Changes to a minibinder against bacterial calpastatin

The target was a bacterial calpastatin: MNDPYHLQRFVDAQQPIFRKVCRELKDGRKQSHWMWFIFPQISGLGQSEMAHKFAISSREEAEAYLKHPILGSRLLECSRIVAALGGRSIEDIFEYPDTMKFRSSMTLFAHVTAGNKVFNDCLRKYFKGEPDPFTLARISHRIEE

The starting binder was: MVSLKEVEERVEKIKSYGKPFGFDNKQDLVEFLTSNGVKLSLKDLEEVEKAKNFDELAEWGKKVVKSQ

This is the structural model for those sequences.
Amino acid sequence: MNDPYHLQRFVDAQQPIFRKVCRELKDGRKQSHWMWFIFPQISGLGQSEMAHKFAISSREEAEAYLKHPILGSRLLECSRIVAALGGRSIEDIFEYPDTMKFRSSMTLFAHVTAGNKVFNDCLRKYFKGEPDPFTLARISHRIEE
Amino acid sequence: MVSLKEVEERVEKIKSYGKPFGFDNKQDLVEFLTSNGVKLSLKDLEEVEKAKNFDELAEWGKKVVKSQ
């Protein structure tokens, strides 16, 4: 067993719908329900069953997600599609509350990545370069006042 | 720059989504404030998580804006 974080839950959820996800993102508007397992967030930001199931528990799980040969590649692909969209606000692409989930996800992976620029590119393009402060607080265990 | 009126208007917009009060509502207001240049400390973030309803959320937002 080389899946200590049970990342298989993401692979299973994505398998039937990943092509649809890419099509919706390329069209510039999310139209179906996949946010939790395509753009994952750090735990503690959502209360729904889906938010709990697909929460990333730690920096270490986020790192494992990025290194995963399927999941890391898919996250980069989806993030690059969103970064490349022209003429759209983030509210055009994602409806409330998914805009906030996207910001949280980009903040998480920007913080743990070793060399991928796309997550910060999304933060700069859509969120004035401002990360999600709740995510930063949870990753660092300690963000002093 | 965010005015007290803009905080109230944002909270009313959040309420209009018709969902039970919860973390998404707090995150919405926090995101609105930071995207418009408001600086938030860790203490500010800890305090907003304690808000129990939309009135407390609005009062927190106004307090933070006043202290800028």
């Amino acid at each position: 067993m080389n899946d200590p974080y049970h990342l298989q839950r993401f692979v299973d959820a994505q398998q039937p719908i990943f092509r649809k996800v890419c099509r919706e993102l390329k069209d510039g508007r999310k139209q179906s329900h996949w946010m939790w397992f395509i753009f994952p967030q750090i735990s503690g930001l959502g209360q729904s069953e889906m938010a709990h199931k697909f929460a990333i528990s730690s920096r270490e799980e986020a790192e494992a997600y990025l290194k995963h040969p399927i999941l890391g590649s898919r996250l980069l692909e989806c993030s690059r599609i969103v970064a490349a969209l022209g003429g759209r606000s983030i509210e055009d692409i994602f409806e409330y509350p998914d805009t906030m989930k996207f910001r949280s996800s980009m903040t998480l992976f920007a913080h743990v990545t070793a060399g991928n620029k796309v997550f910060n590119d999304c933060l700069r393009k859509y969120f004035k370069g401002e990360p999600d402060p709740f995510t930063l607080a949870r990753i660092s265990h300690r963000i002093e006042e | 720059m965010v005015s007290l009126k803009e905080v109230e208007e944002r909270v009313e917009k959040i309420k209009s989504y018709g969902k039970p009060f919860g973390f998404d509502n707090k995150q919405d207001l926090v995101e609105f404030l930071t995207s418009n240049g408001v600086k938030l400390s860790l203490k500010d973030l800890e305090e907003v998580e304690k808000a129990k309803n939309f009135d407390e959320l609005a009062e927190w937002g106004k307090k933070v804006v006043k202290s800028q």

All structures and effects on binding were computed, not measured, with each outcome reflecting how a predicted interface was judged.

The first step put phenylalanine in place of Asp28, tyrosine in place of Thr34 and glutamate in place of Asn36, all in binder helix 2. The starting binder, which served as the template, could not be placed reliably on the target, so its contacts were unknown. The changes were predicted to impair binding and were dropped.

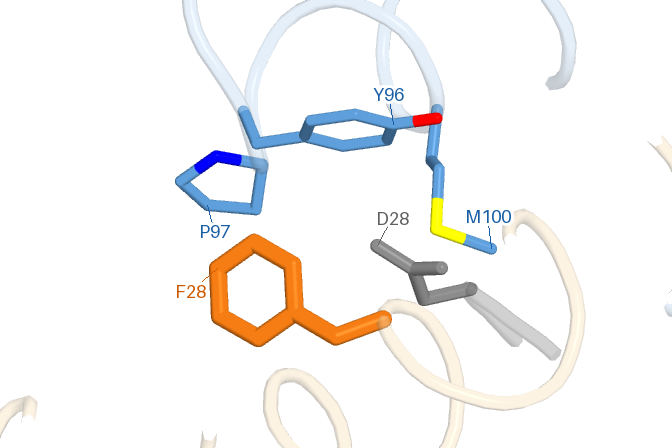
Phenylalanine (orange) in place of binder Asp28 (gray), with target Tyr96, Pro97 and Met100 (blue). In every panel, a dashed line is a polar contact in that particular model; only those that persist from model to model count as bonds in the text.

Next came tyrosine in place of Lys26 in helix 2, with methionine in place of Leu45 and glutamine in place of Glu49 in helix 3. Predicted binding was impaired, and there were no dependable contacts to explain why.

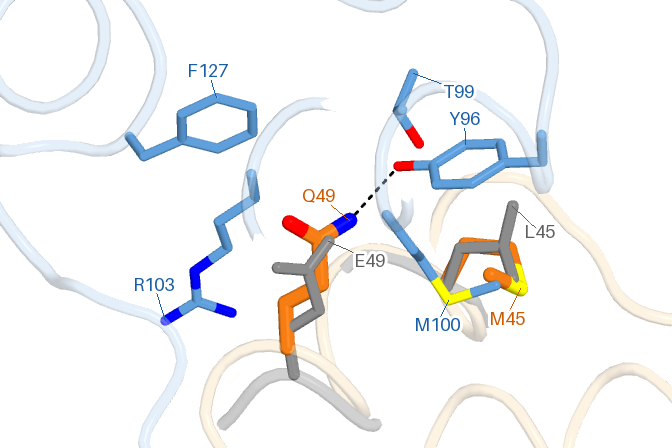
Methionine and glutamine in place of Leu45 and Glu49, with target Tyr96, Met100 and Arg103 and the old binder overlaid on the new pose.

The third step combined isoleucine in place of Tyr17, glycine in place of Ser35 and asparagine in place of Leu42, in helices 1, 2 and 3 respectively. Together they impaired modelled binding. Glycine and asparagine suit helices poorly, which may have contributed.

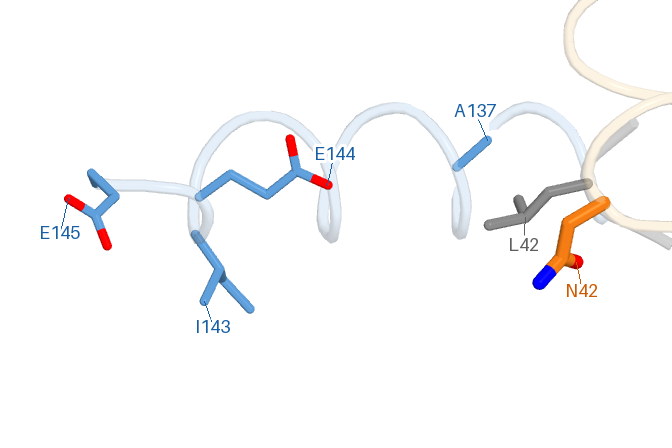
Asparagine in place of Leu42, with target Ala137, Ile143 and Glu144.

Valine in place of Tyr17 was then tried alone, and was predicted to impair binding. Losing the ring or adding a beta-branched residue to helix 1 could have been responsible.

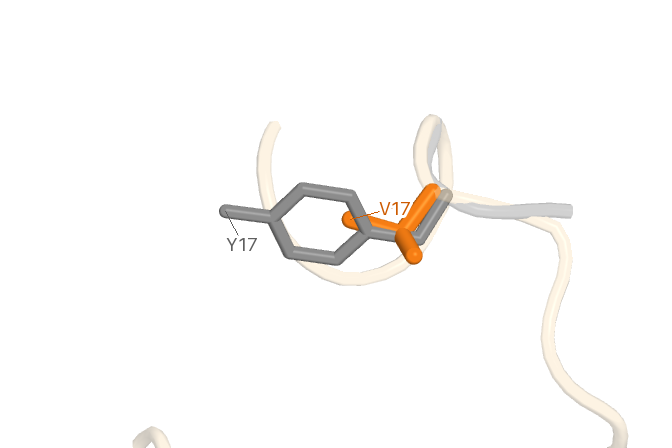
Valine in place of Tyr17, with the old binder overlaid on the new pose.

Helix 2 next received tryptophan in place of Phe23, leucine in place of Asp24 and glycine in place of Asp28. This less acidic surface impaired computed binding, and the binder's position stayed uncertain.

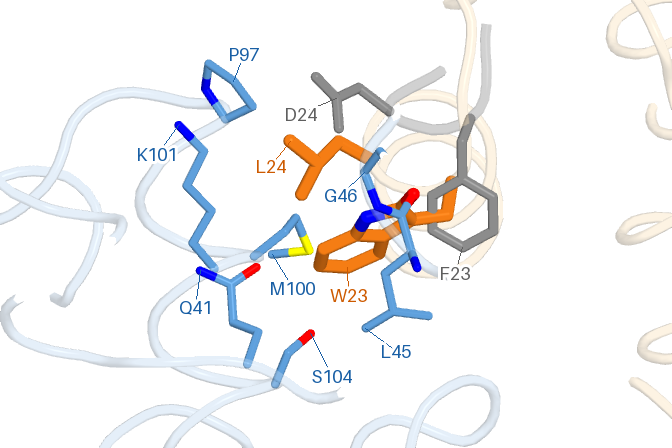
Tryptophan and leucine in place of Phe23 and Asp24, with target Leu45, Pro97 and Lys101.

The sixth step used methionine in place of Val30 in helix 2, arginine in place of Leu42 and tryptophan in place of Glu49. The larger side chains were expected to impair binding, for no identifiable reason.

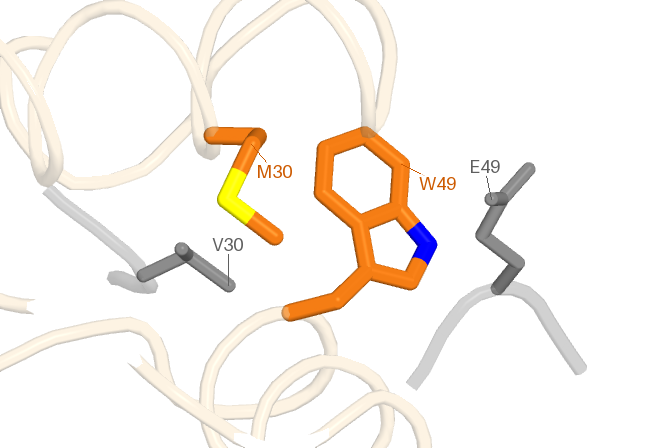
Tryptophan and methionine in place of Glu49 and Val30, with the old binder overlaid on the new pose.

Glutamate in place of Asp28, isoleucine in place of Thr34 and leucine in place of Glu49 followed. The set impaired predicted binding, and no single change could be blamed.

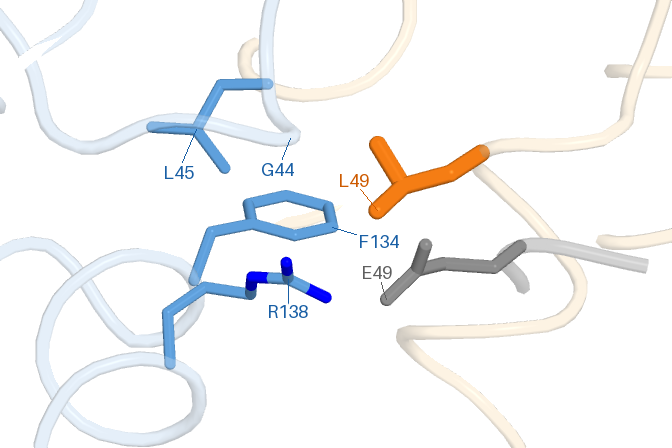
Leucine in place of Glu49, with target Gly44, Phe134 and Arg138.

The eighth step put arginine in place of Tyr17. Modelled binding was impaired, as with valine and the set containing isoleucine, suggesting that the tyrosine itself was useful.

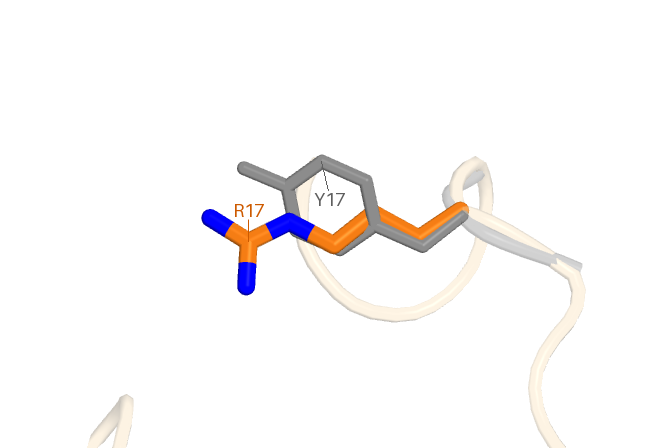
Arginine in place of Tyr17, with the old binder overlaid on the new pose.

Methionine in place of Asn25 in helix 2 was combined with isoleucine in place of Asp28 and arginine in place of Glu49. The prediction was impaired binding, again without trustworthy contacts.

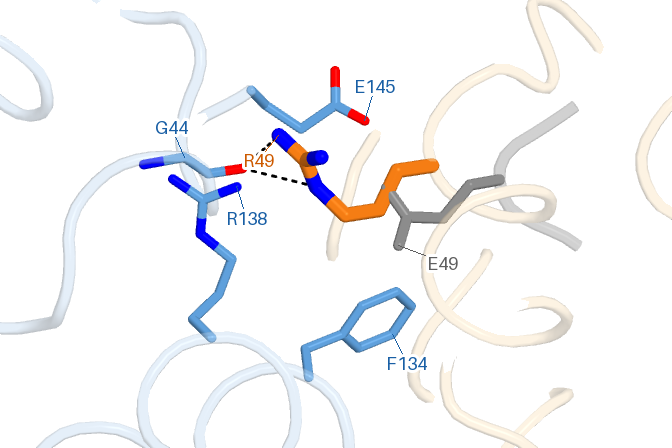
Arginine in place of Glu49, with target Phe134, Arg138 and Glu145.

Proline in place of Asp28 came next, and was predicted to impair binding. Proline lacks a backbone amide hydrogen and may have disturbed helix 2, although every other step that replaced Asp28 had also fared worse.

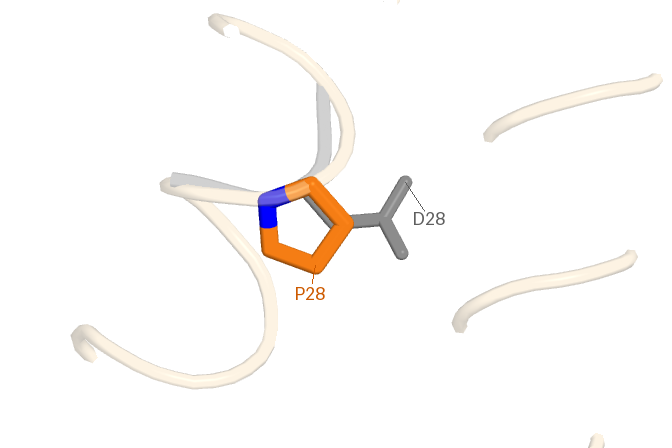
Proline in place of Asp28, with the old binder overlaid on the new pose.

Tyrosine in place of Phe23 added a hydroxyl to the ring. It impaired computed binding, and the complex was too uncertain to show why.

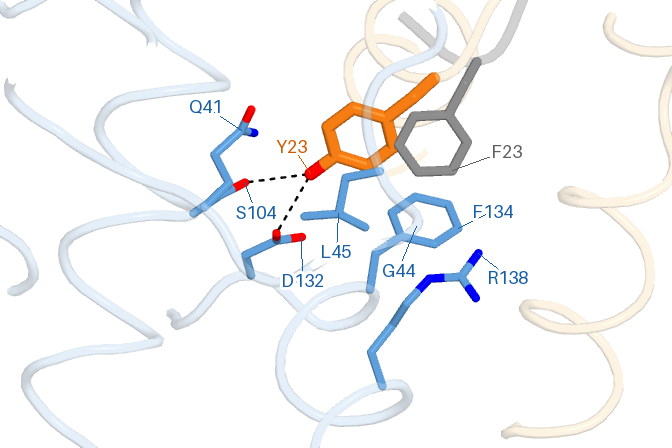
Tyrosine in place of Phe23, with target Gln41, Leu45 and Phe134.

The twelfth step put tyrosine in place of the binder's Leu45. The bulkier residue was predicted to impair binding, with no clear structural cause. The starting binder remained the template.

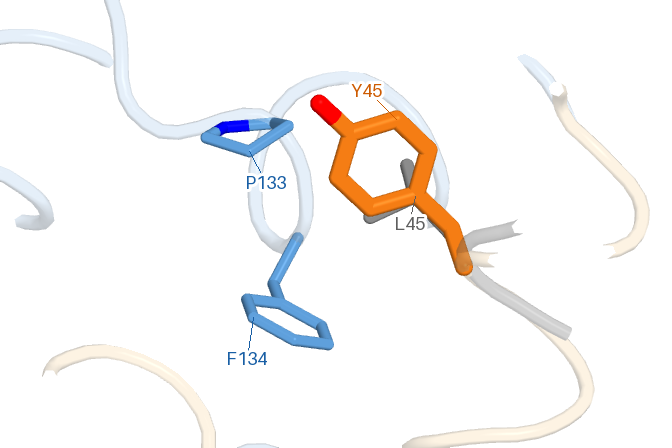
Tyrosine in place of binder Leu45, with target Pro133 and Phe134.

Glutamate went in place of Asn25, whose contacts were unknown. This was predicted to improve binding greatly, and the design became the template. The binder now had a well-defined position, with Glu25 hydrogen bonded to target Tyr96. The longer side chain and its carboxylate probably helped anchor helix 2, a role the earlier methionine was ill suited to fill.

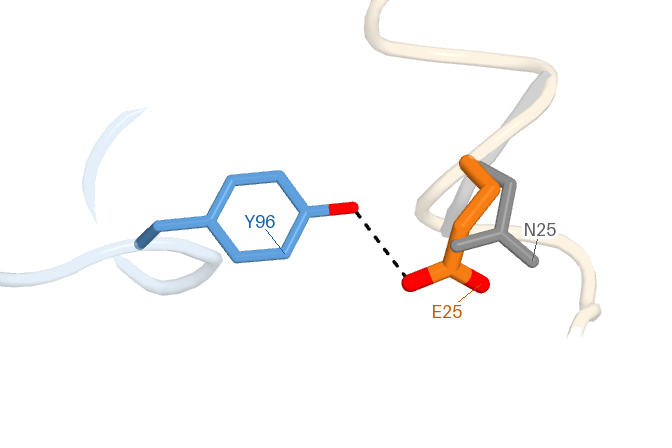
Glutamate in place of Asn25, with target Tyr96.

The fourteenth step put tyrosine in place of Lys19, tyrosine in place of Glu31 and glutamine in place of Glu46. Lys19, in a loop, had rested against target Tyr96. Glu31, in helix 2, had touched target Met100 and formed a salt bridge with Arg103, but lay near the target's like-charged Asp132. Glu46, in helix 3, had made no lasting contact. Predicted binding improved, and all three changes were kept.

Tyr19 lay against target Tyr96 and Pro97, Tyr31 met target Met100, Arg103 and Phe127, and Gln46 grazed target Arg142 and Ile143. Elsewhere, binder Thr34 and Ser35 gained hydrogen bonds, while Asp28, Val30 and Leu42 lost some packing. Broader aromatic contact and less charge repulsion plausibly outweighed the lost salt bridge, though the changes were not tested separately.

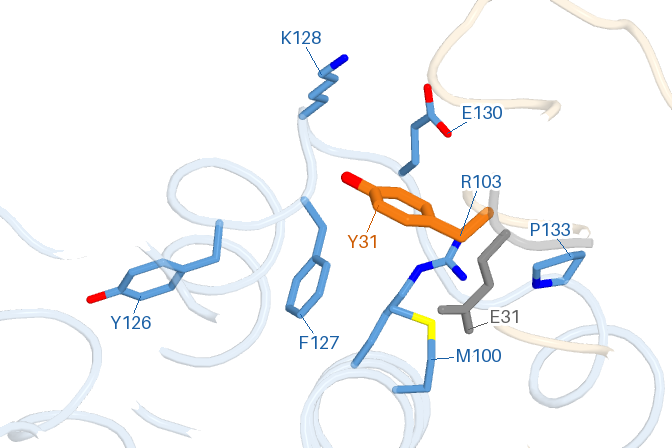
Tyrosine in place of Glu31, with target Met100, Arg103 and Phe127.

Next were glutamate in place of Asp24, arginine in place of Gln27 and glutamate in place of Gln46. Asp24 had touched target Pro97 and formed a salt bridge with Lys101. Gln27, in helix 2, had sat against target Met100 and Phe134 and hydrogen bonded to Ser104 and Asp132, while Gln46 had only brushed target Arg142 and Ile143. The set was predicted to impair binding severely and was discarded.

Glu24 still touched target Pro97 but lost the salt bridge, and Glu46 had no stable partner. Arg27 kept the old packing and hydrogen bonded to target Gln41, Ser104 and the backbones of Leu45 and Met100. The cost may therefore have come from positions 24 and 46, or from the packing that binder Tyr19 and Glu25 lost at target Pro97 and Tyr96.

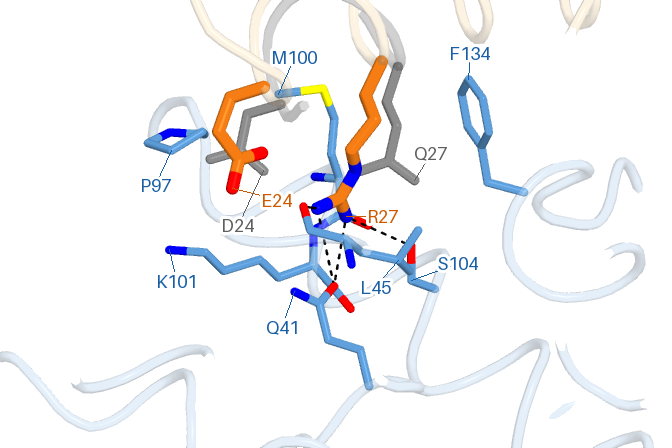
Arginine and glutamate in place of Gln27 and Asp24, with target Gln41, Pro97, Lys101 and Ser104.

The sixteenth step put valine in place of Ile14, isoleucine in place of Val48 and lysine in place of Glu49. Ile14, in helix 1, had touched target Tyr96. Val48 and Glu49, in helix 3, had leaned on target Phe134, and Glu49 had formed a salt bridge with target Arg138. Modelled binding was strongly impaired, so the template stood.

Val14 and Ile48 kept their predecessors' partners. Lys49 left target Phe134 and Arg138 for Ile143 and hydrogen bonds to the backbones of Glu144 and Glu145. The charge reversal, with its lost salt bridge and packing, was a plausible cause, but a poorer fit at the other positions could not be excluded.

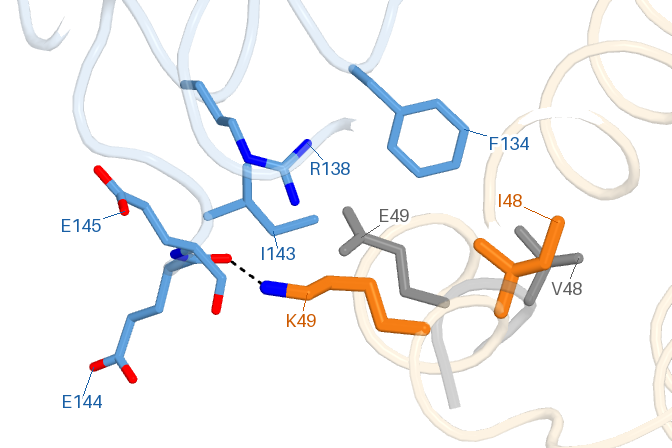
Lysine and isoleucine in place of Glu49 and Val48, with target Phe134, Arg138 and Glu145.

Arginine in place of Gln27 was then combined with valine in place of Leu42 and tyrosine in place of Glu49. Gln27 had contacted target Met100, Ser104, Asp132 and Phe134, Leu42 had skimmed target Arg142 and Ile143, and Glu49 had engaged target Phe134 and Arg138. These changes were predicted to improve binding and entered the template.

Arg27 hydrogen bonded to target Gln41 and Ser104 while lying against Met100 and Phe134. Val42 settled against target Arg142. Tyr49 spanned target Phe134, Ile143 and Glu145 and hydrogen bonded to the backbone of Gly44. Binder Tyr31 also gained hydrogen bonds to target Ser104 and Asp132. Added packing and polar contacts apparently compensated for the lost Arg138 salt bridge, with no change credited alone. Binder Asp24 again lost its salt bridge, and Tyr19 and Glu25 the same packing as in the fifteenth step, so those losses alone were unlikely to explain that earlier result.

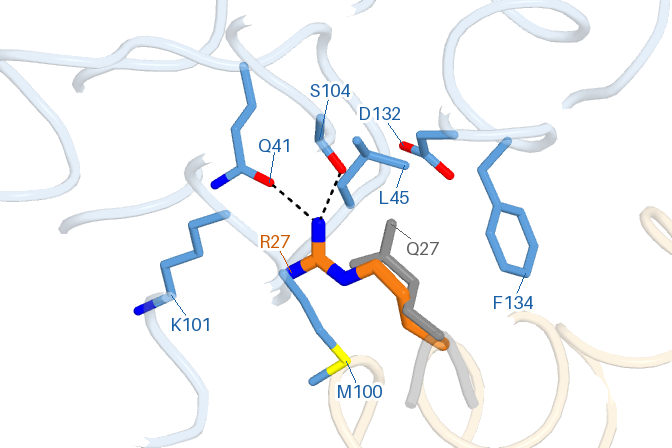
Arginine in place of Gln27, with target Gln41, Met100, Ser104 and Phe134.

The eighteenth step put glutamine in place of Phe23, phenylalanine in place of Tyr31 and isoleucine in place of Val48. Phe23 had nestled against target Leu45 and Phe134, and Val48 against Phe134. Tyr31 had covered target Met100, Arg103, Asp132 and Pro133, with hydrogen bonds to Ser104 and Asp132. Predicted binding was greatly impaired, and the changes were dropped.

Gln23 shifted to target Gln47 and a hydrogen bond with Glu145. Phe31 kept the packing but, lacking a hydroxyl, lost the hydrogen bonds. Ile48 still touched target Phe134, while binder Leu45 lost contact with target Ile143 and Gln46 its hydrogen bond to the Glu144 backbone. Removing the ring at 23 and the hydroxyl at 31 probably mattered, though neither was isolated.

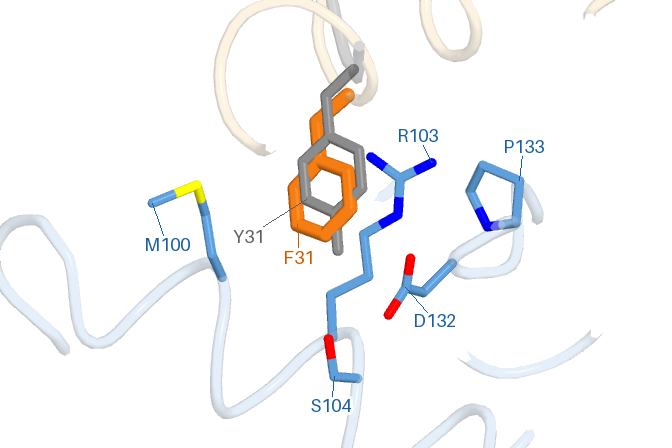
Phenylalanine in place of Tyr31, with target Met100, Arg103, Ser104 and Asp132.

The best design came from the seventeenth step, with a confidently modelled interface and predicted binding far better than at the start. Its new residues were Tyr19, Glu25, Arg27, Tyr31, Val42, Gln46 and Tyr49: MVSLKEVEERVEKIKSYGYPFGFDEKRDLVYFLTSNGVKLSVKDLQEVYKAKNFDELAEWGKKVVKSQ

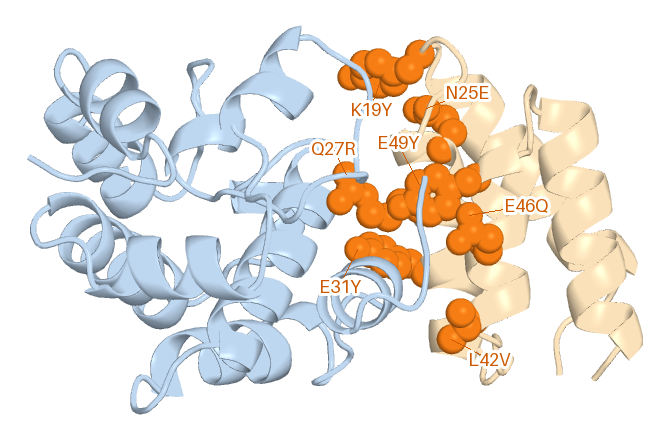
The final complex, with the target pale blue, the binder pale orange and side chains differing from the start as orange spheres.

The predictions most clearly favored glutamate at binder position 25, hydrogen bonded to target Tyr96, with binder Tyr17, Tyr19 and Asp28 gathered around the same residue. On evidence from combined changes, they also favored side chains that both pack and hydrogen bond: arginine at 27 and tyrosine at 31 by target Met100 and Ser104, glutamine at 46 by target Ile143 and Glu144, and tyrosine at 49 by target Phe134 and Gly44. The hydrophobic binder residues Phe23, Val30, Leu45 and Val48 surrounded target Phe134.

The predictions disfavored replacing Tyr17, Phe23 or Asp28 with any residue tried, and tyrosine at 45. Glutamate at 24 or 46, phenylalanine at 31, isoleucine at 48 and lysine at 49 also looked best avoided, though each was introduced only alongside other changes.